Our target was COX92_01455, a small bacterial protein of the UPF0235 family. The site lay across several of its strands and nearby loops, where hydrophobic side chains sat among serines and positively charged residues.

The target sequence was: MKIFVRVKPKAKEEKVEKIDDINFNVQVRALPEKGKANRAVIRALADYFNIGQSNIQIVSGSKSKLKIIEITKR

The starting binder was this nanobody: QVQLAESGGGLVQPGGSLRLSCSASGGTGPINFMGWYRQAPGKQRELVASIALDGSGYTNYADSVKGRFTISRDNVEKRVYLEMNNLKPEDTAVYYCNAKDEDDDYWGQGTQVTVSS

Here is the predicted structure of the unmutated complex.
Amino acid sequence: MKIFVRVKPKAKEEKVEKIDDINFNVQVRALPEKGKANRAVIRALADYFNIGQSNIQIVSGSKSKLKIIEITKR
Amino acid sequence: QVQLAESGGGLVQPGGSLRLSCSASGGTGPINFMGWYRQAPGKQRELVASIALDGSGYTNYADSVKGRFTISRDNVEKRVYLEMNNLKPEDTAVYYCNAKDEDDDYWGQGTQVTVSS
Repeated sequence: MKIFVRVKPKAKEEKVEKIDDINFNVQVRALPEKGKANRAVIRALADYFNIGQSNIQIVSGSKSKLKIIEITKR
Repeated sequence: QVQLAESGGGLVQPGGSLRLSCSASGGTGPINFMGWYRQAPGKQRELVASIALDGSGYTNYADSVKGRFTISRDNVEKRVYLEMNNLKPEDTAVYYCNAKDEDDDYWGQGTQVTVSS
């Protein structure tokens, strides 16, 4: 499935908030540089969905706070 | 801020075609995605199609419309089109243009698409 994710980097707490079936807000502590925030987003979503990180891929918007992320179910 | 002007809805028979158009104006920054959502009576609004307005042009479709609907964009303007072919009664809904920037979603007024024999 594919979802839209708005990322808030440098947050005090890490949090995944479901807005609806395809829209999520994700807060991460990581800085917004050199892929750090992107890796933290992937980890946070992996924990939220209880799946391995290899099942989560940023397919659009890797340099933007607003991303499309593909989540592969088994 | 961002204002969406949309057109192209109407009544068609099953198997027919429609083309929706939407343009975005206003705002102070780049729009990341534009696309179309639809809402049928008694159902939640669902994504139909979206297109990235970056250089990639990445497109995303609902499974129910793949192969029948095509989203495209104007090369130089914040304008998108939805070509809807082989329309079915289950495509009947109000179709809303959507634009997303990093902070907010923006919505058109909606246009009715009715597929009925």

Every structure and outcome here was predicted by a model, and none was tested at the bench. Residues are numbered sequentially along each chain, not by an antibody scheme.

At the start, the binder's CDR1 and CDR2 lay against target F4, S60, L66 and I68, while its framework reached target I22 and K2. CDR3 made backbone hydrogen bonds to target R6 and salt bridges to R6 and K65. Each mutant was built from the running best and compared with it.

In the model, the CDR1 swap N32D rendered the binder far less sticky toward the target. The asparagine had hydrogen-bonded to target S64 and rested against L66. Aspartate is similar in size, but its side chain is charged and cannot donate a hydrogen bond. Either difference might have mattered, though the mutant gave no reliable pose to inspect.

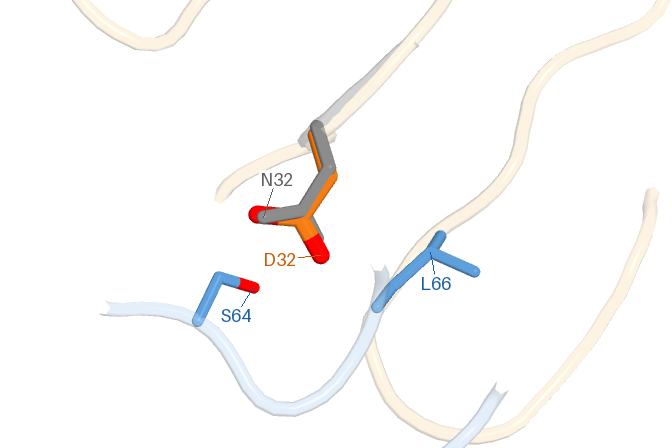
N32D is shown with the old side chain in gray, the new one in orange, and target S64 and L66 in blue. The close-ups each come from a single predicted structure, whose polar contacts are dashed; only those that persist from model to model count as bonds in the text.

The E102V form, altered in CDR3, was predicted to perform better than the running best. Glutamate had hydrogen-bonded to target S64 and the backbone of K65, and leaned on K65. Valine kept only the backbone bond to target R6, and binder K100 lost contact with target L66. These losses did not explain the gain, although valine's taste for extended backbones may have helped. E102V was carried forward.

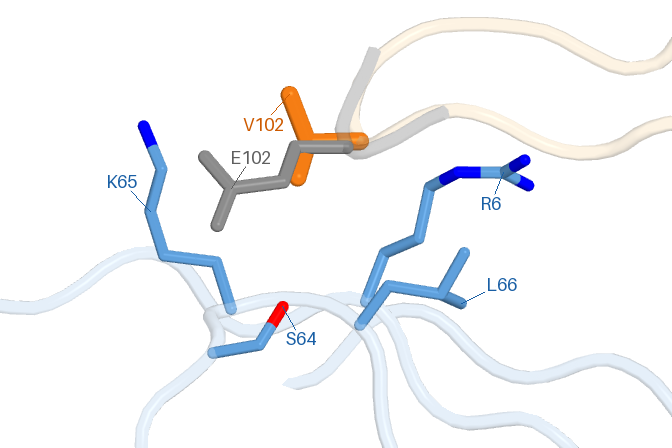
E102V is shown with target R6, S64, K65 and L66.

The double mutant carrying N32E and, in CDR3, D101N was a weaker predicted binder than the running best. Binder E32 still touched target L66 but lacked the bond to S64, while binder N101 preserved the backbone bond to target R6. Suspicion fell on position 32, but the swaps were not separated.

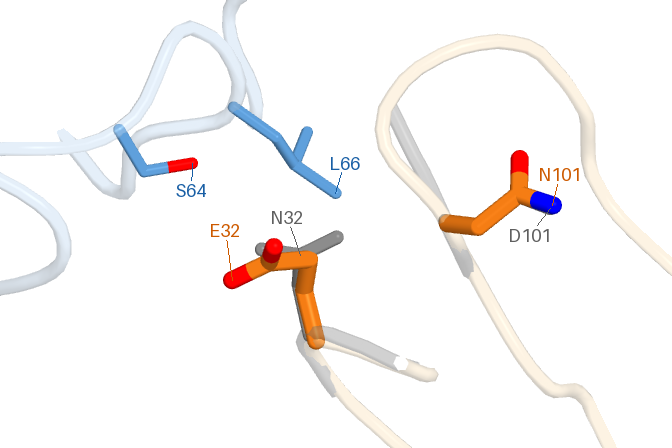
The N32E and D101N mutant is shown near target S64 and L66.

Between the running best and the CDR2 mutant S50D, the better predicted binder was the running best, by far. Both side chains only grazed target F4 and I68, so the likely cost was a charge beside a greasy surface. Binder Y58 and K100 also lost hydrogen bonds to target K2 and N23, respectively, and binder L47 left target I22, although binder N60 gained a bond to K2.

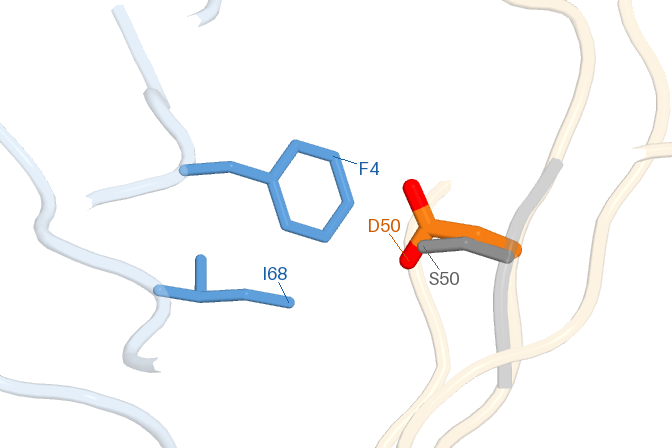
S50D is shown beside target F4 and I68.

With F33I in CDR1, binding was expected to decrease relative to the running best. The ring had covered target F4, S60, L66 and I68. Isoleucine kept the hydrophobic partners but missed S60, suggesting that reach and shape mattered. Binder N32 also lost its bond to target S64, and a new bond from binder D54 to target S60 apparently did not compensate.

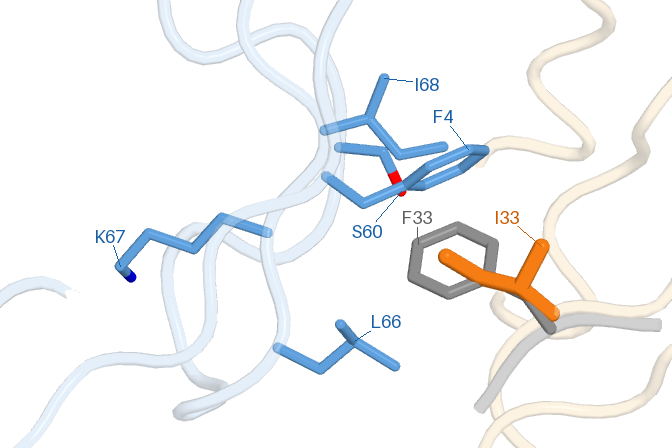
F33I is shown among target F4, S60, L66 and I68.

Together, N32L and the CDR3 swap D104G made the modelled binder much less sticky. Leucine could not reproduce asparagine's bond to target S64, and glycine may have loosened backbone that had bonded to target R6. The complex could not be placed with confidence, and neither swap could be blamed alone.

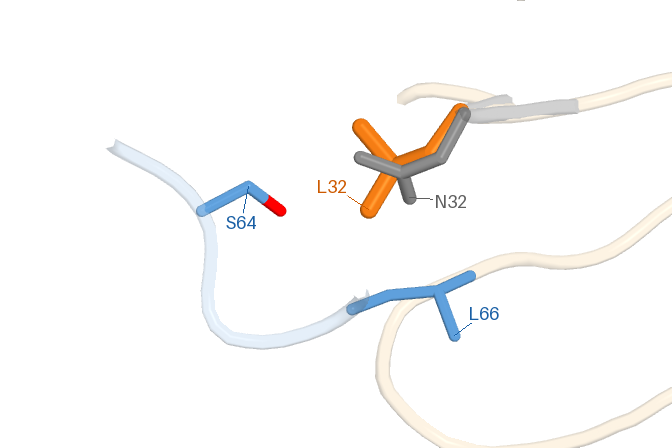
The N32L swap is shown with target S64 and L66.

Against the target, the F33N form was computed to perform far worse than the running best. Of the ring's partners, asparagine retained only target F4, and binder N32 again lost its bond to target S64. Gains elsewhere included a salt bridge from binder D103 to target K65, but a small polar residue probably left too much of the hydrophobic patch uncovered.

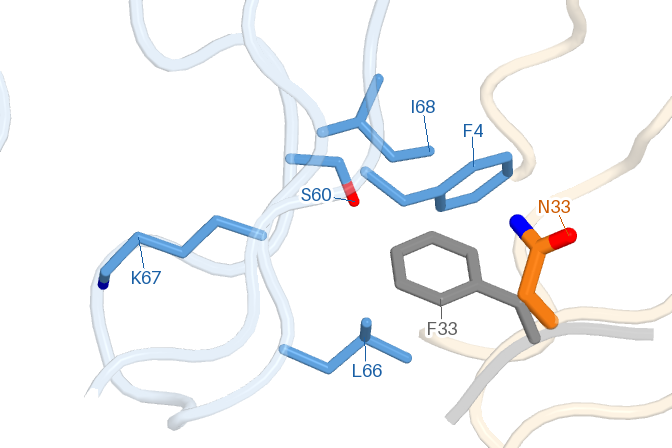
F33N is shown among target F4, S60, L66 and I68.

As a variant of the running best, Y58R in CDR2 was a far weaker predicted binder. Tyrosine had lain against target V59, S60 and I68 and hydrogen-bonded to K2. No dependable pose emerged for arginine, but losing the ring and bringing a positive charge toward that lysine were both plausible costs.

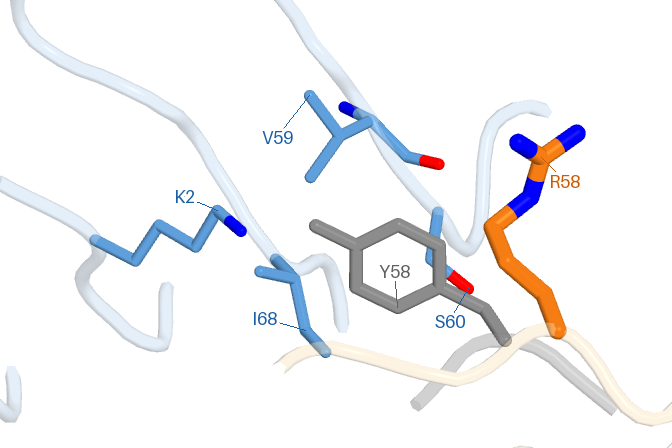
Y58R is shown with target K2, V59, S60 and I68.

Of the running best and the mutant combining F33Y with D103E, the better predicted binder was the mutant. Tyrosine kept all of phenylalanine's packing and added a hydrogen bond to target S60, suiting a greasy patch with a polar rim. In CDR3, binder residue 103 only brushed target R6, before and after. The contacts pointed to F33Y, but it was not tested alone, and both swaps were carried forward.

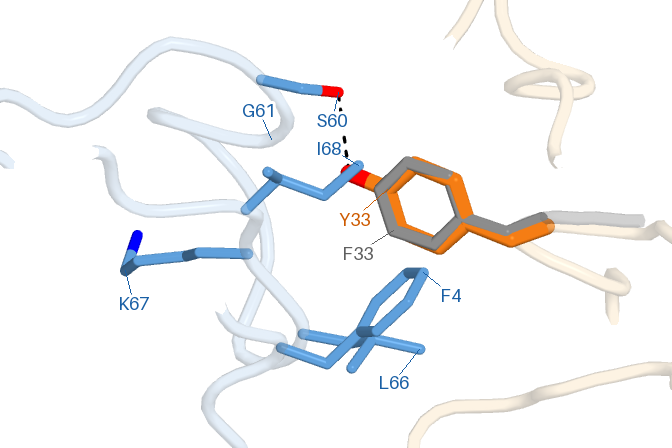
The F33Y swap is shown with target F4, S60, L66 and I68.

With A52L in CDR2, binding was expected to fall sharply. Alanine had sat just within reach of target S60, and the leucine mutant found no convincing pose. There may simply have been no room for a larger side chain.

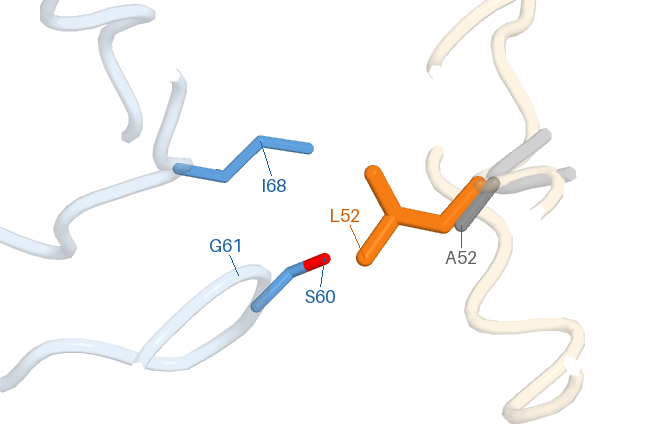
A52L is laid onto the earlier design's pose, beside target S60, G61 and I68.

In the model, P30G left the binder about as sticky as before, and the running best stood. Neither residue at this CDR1 position touched the target consistently, which probably explained the tolerance.

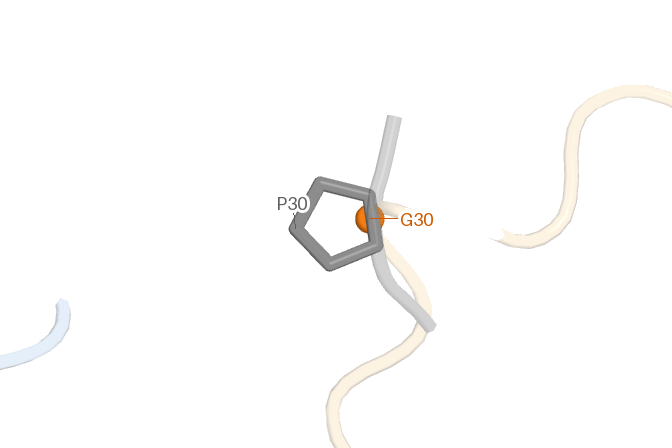
P30G is shown with no target residue close enough to draw.

The D101Q form was predicted to perform on a par with the running best, and was not kept. Both residues bonded to target R6 through the backbone, so the negative charge here seemed dispensable.

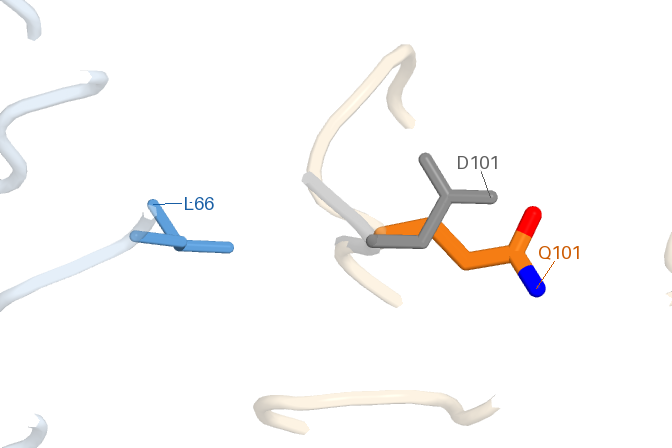
D101Q is shown near target L66.

The D104S mutant was, by prediction, about as effective a binder as the running best, which stayed unchanged. Here too the backbone bond to target R6 survived, suggesting that main-chain placement counted for more than the acid.

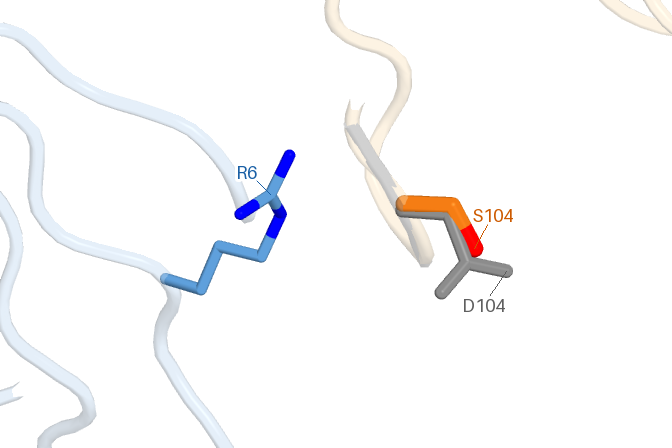
D104S is shown beside target R6.

Between the running best and Y33I, the better computed binder was the running best, by a wide margin. Isoleucine still met target F4, L66 and I68, but gave up both packing and hydrogen bonding at S60. Binder N32 lost its bond to target S64, and binder Y58 lost its bond to target K2 and its contact with S60. The ring at 33 apparently helped seat its neighbours.

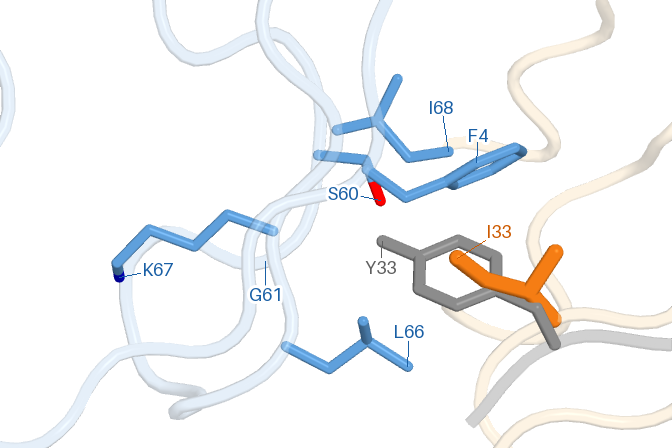
Y33I is shown among target F4, S60, L66 and I68.

Once N32Y was introduced, binding was expected to decrease. Tyrosine pressed against target S64 and L66, and binder K100 regained contact with L66, but the hydrogen bond to S64 was gone. Extra packing seemed a poor trade for that bond.

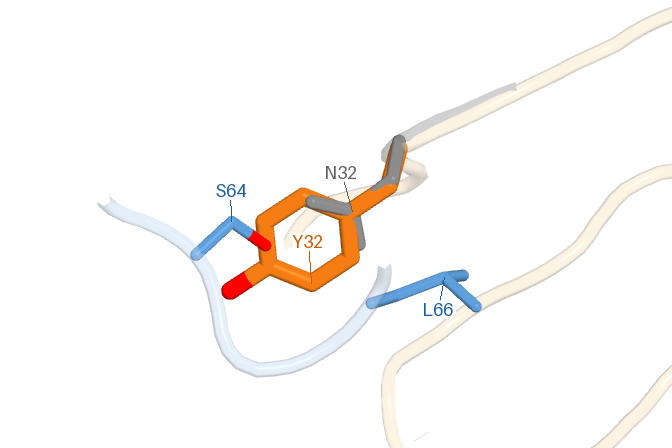
N32Y is shown with target S64 and L66.

The pair N32F and S50D rendered the modelled binder far less sticky. Phenylalanine touched target L66 without bonding to S64, and aspartate again sat at the fringe of target F4 and I68. The hydrogen bond to target K2 passed from binder Y58 to N60. S50D alone had already been very costly in an earlier design, so the share due to N32F was unclear.

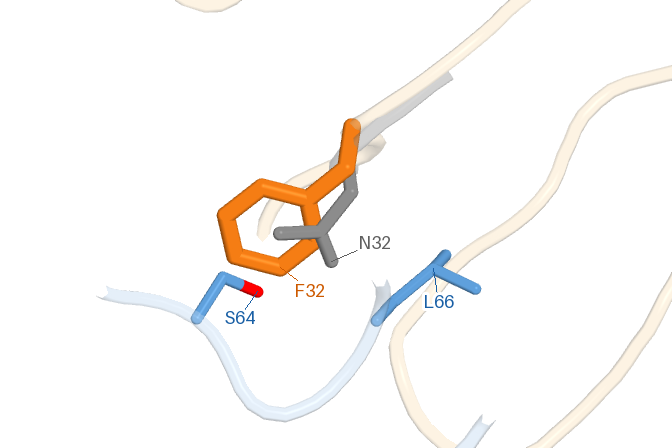
The N32F swap is shown with target S64 and L66.

Against the target, the Y58H form was predicted to perform much worse than the running best. Histidine kept the bond to target K2 and the contacts with V59 and S60, but no longer reached I68, and binder N32 lost its bond to target S64. Tyrosine's value therefore seemed to lie in its larger, more hydrophobic ring.

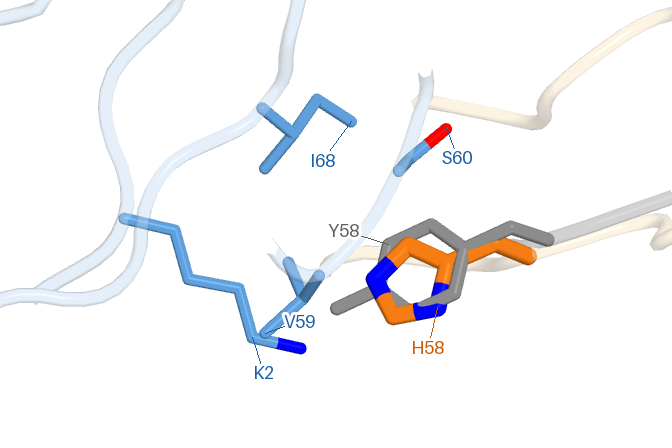
Y58H is shown with target K2, V59, S60 and I68.

As a variant of the running best, S50V was a stronger predicted binder. Where serine had only skimmed target F4 and I68, valine settled against F4. A nonpolar group evidently suited the spot where aspartate had fared so badly. Binder Y58 lost its bond to target K2, another hint that this bond was secondary. S50V was carried forward.

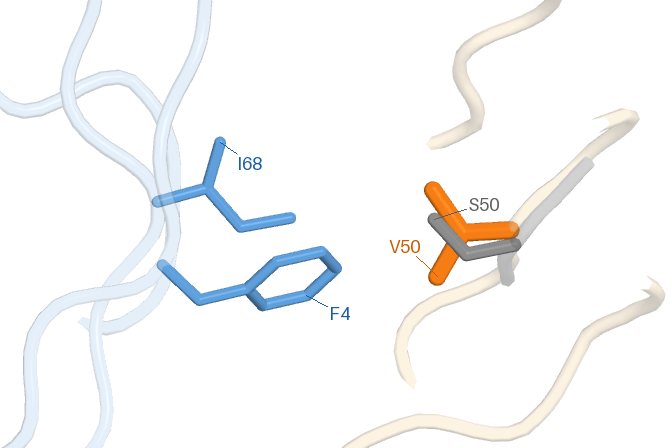
S50V is shown beside target F4 and I68.

Of the running best and the CDR1 mutant G29E, neither was clearly the better predicted binder. Glycine had made no lasting contact with the target, and glutamate made none either, so its charge presumably had little to act on. The swap was not kept.

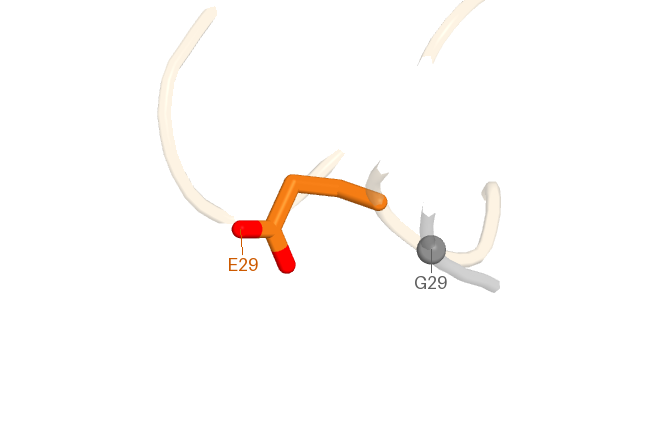
G29E is shown with no target residue near enough to draw.

The best design overall therefore carried F33Y, S50V, E102V and D103E. It was predicted to bind far better than the starting nanobody, with a confidently modelled interface.

Its sequence was: QVQLAESGGGLVQPGGSLRLSCSASGGTGPINYMGWYRQAPGKQRELVAVIALDGSGYTNYADSVKGRFTISRDNVEKRVYLEMNNLKPEDTAVYYCNAKDVEDDYWGQGTQVTVSS

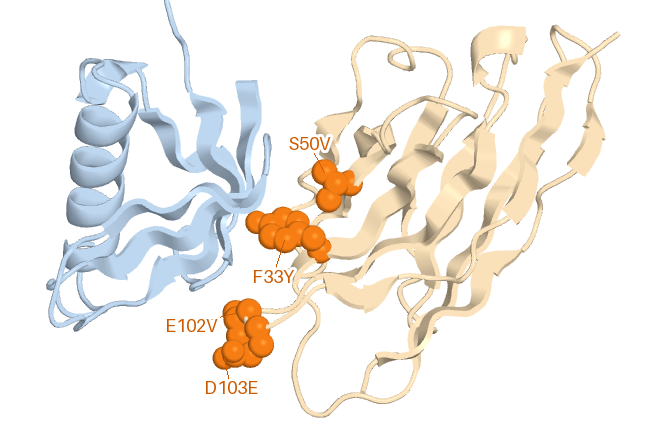
The final complex is shown with the target in pale blue, the binder in pale orange, and side chains that differ from the start as orange spheres.

So what did this target want from a binder? The predictions favored covering its hydrophobic patch of F4, L66 and I68 with an aromatic ring at binder position 33, tyrosine at 58 and a small nonpolar residue such as valine at 50. At the polar rim, binder Y33 could also bond to target S60, and asparagine at binder position 32, bonded to target S64, outdid every mutant that replaced it.

In CDR3, the models held target R6 through backbone bonds at binder positions 101, 102 and 104 and a salt bridge from D105. They preferred valine to glutamate at 102, and accepted a neutral polar residue at either 101 or 104. Swaps at binder positions 29 and 30, away from the target, made little difference. What the predictions disfavored in the binder was a negative charge at 32 or 50, bulk at 52, arginine or histidine at 58, and losing the ring at 33.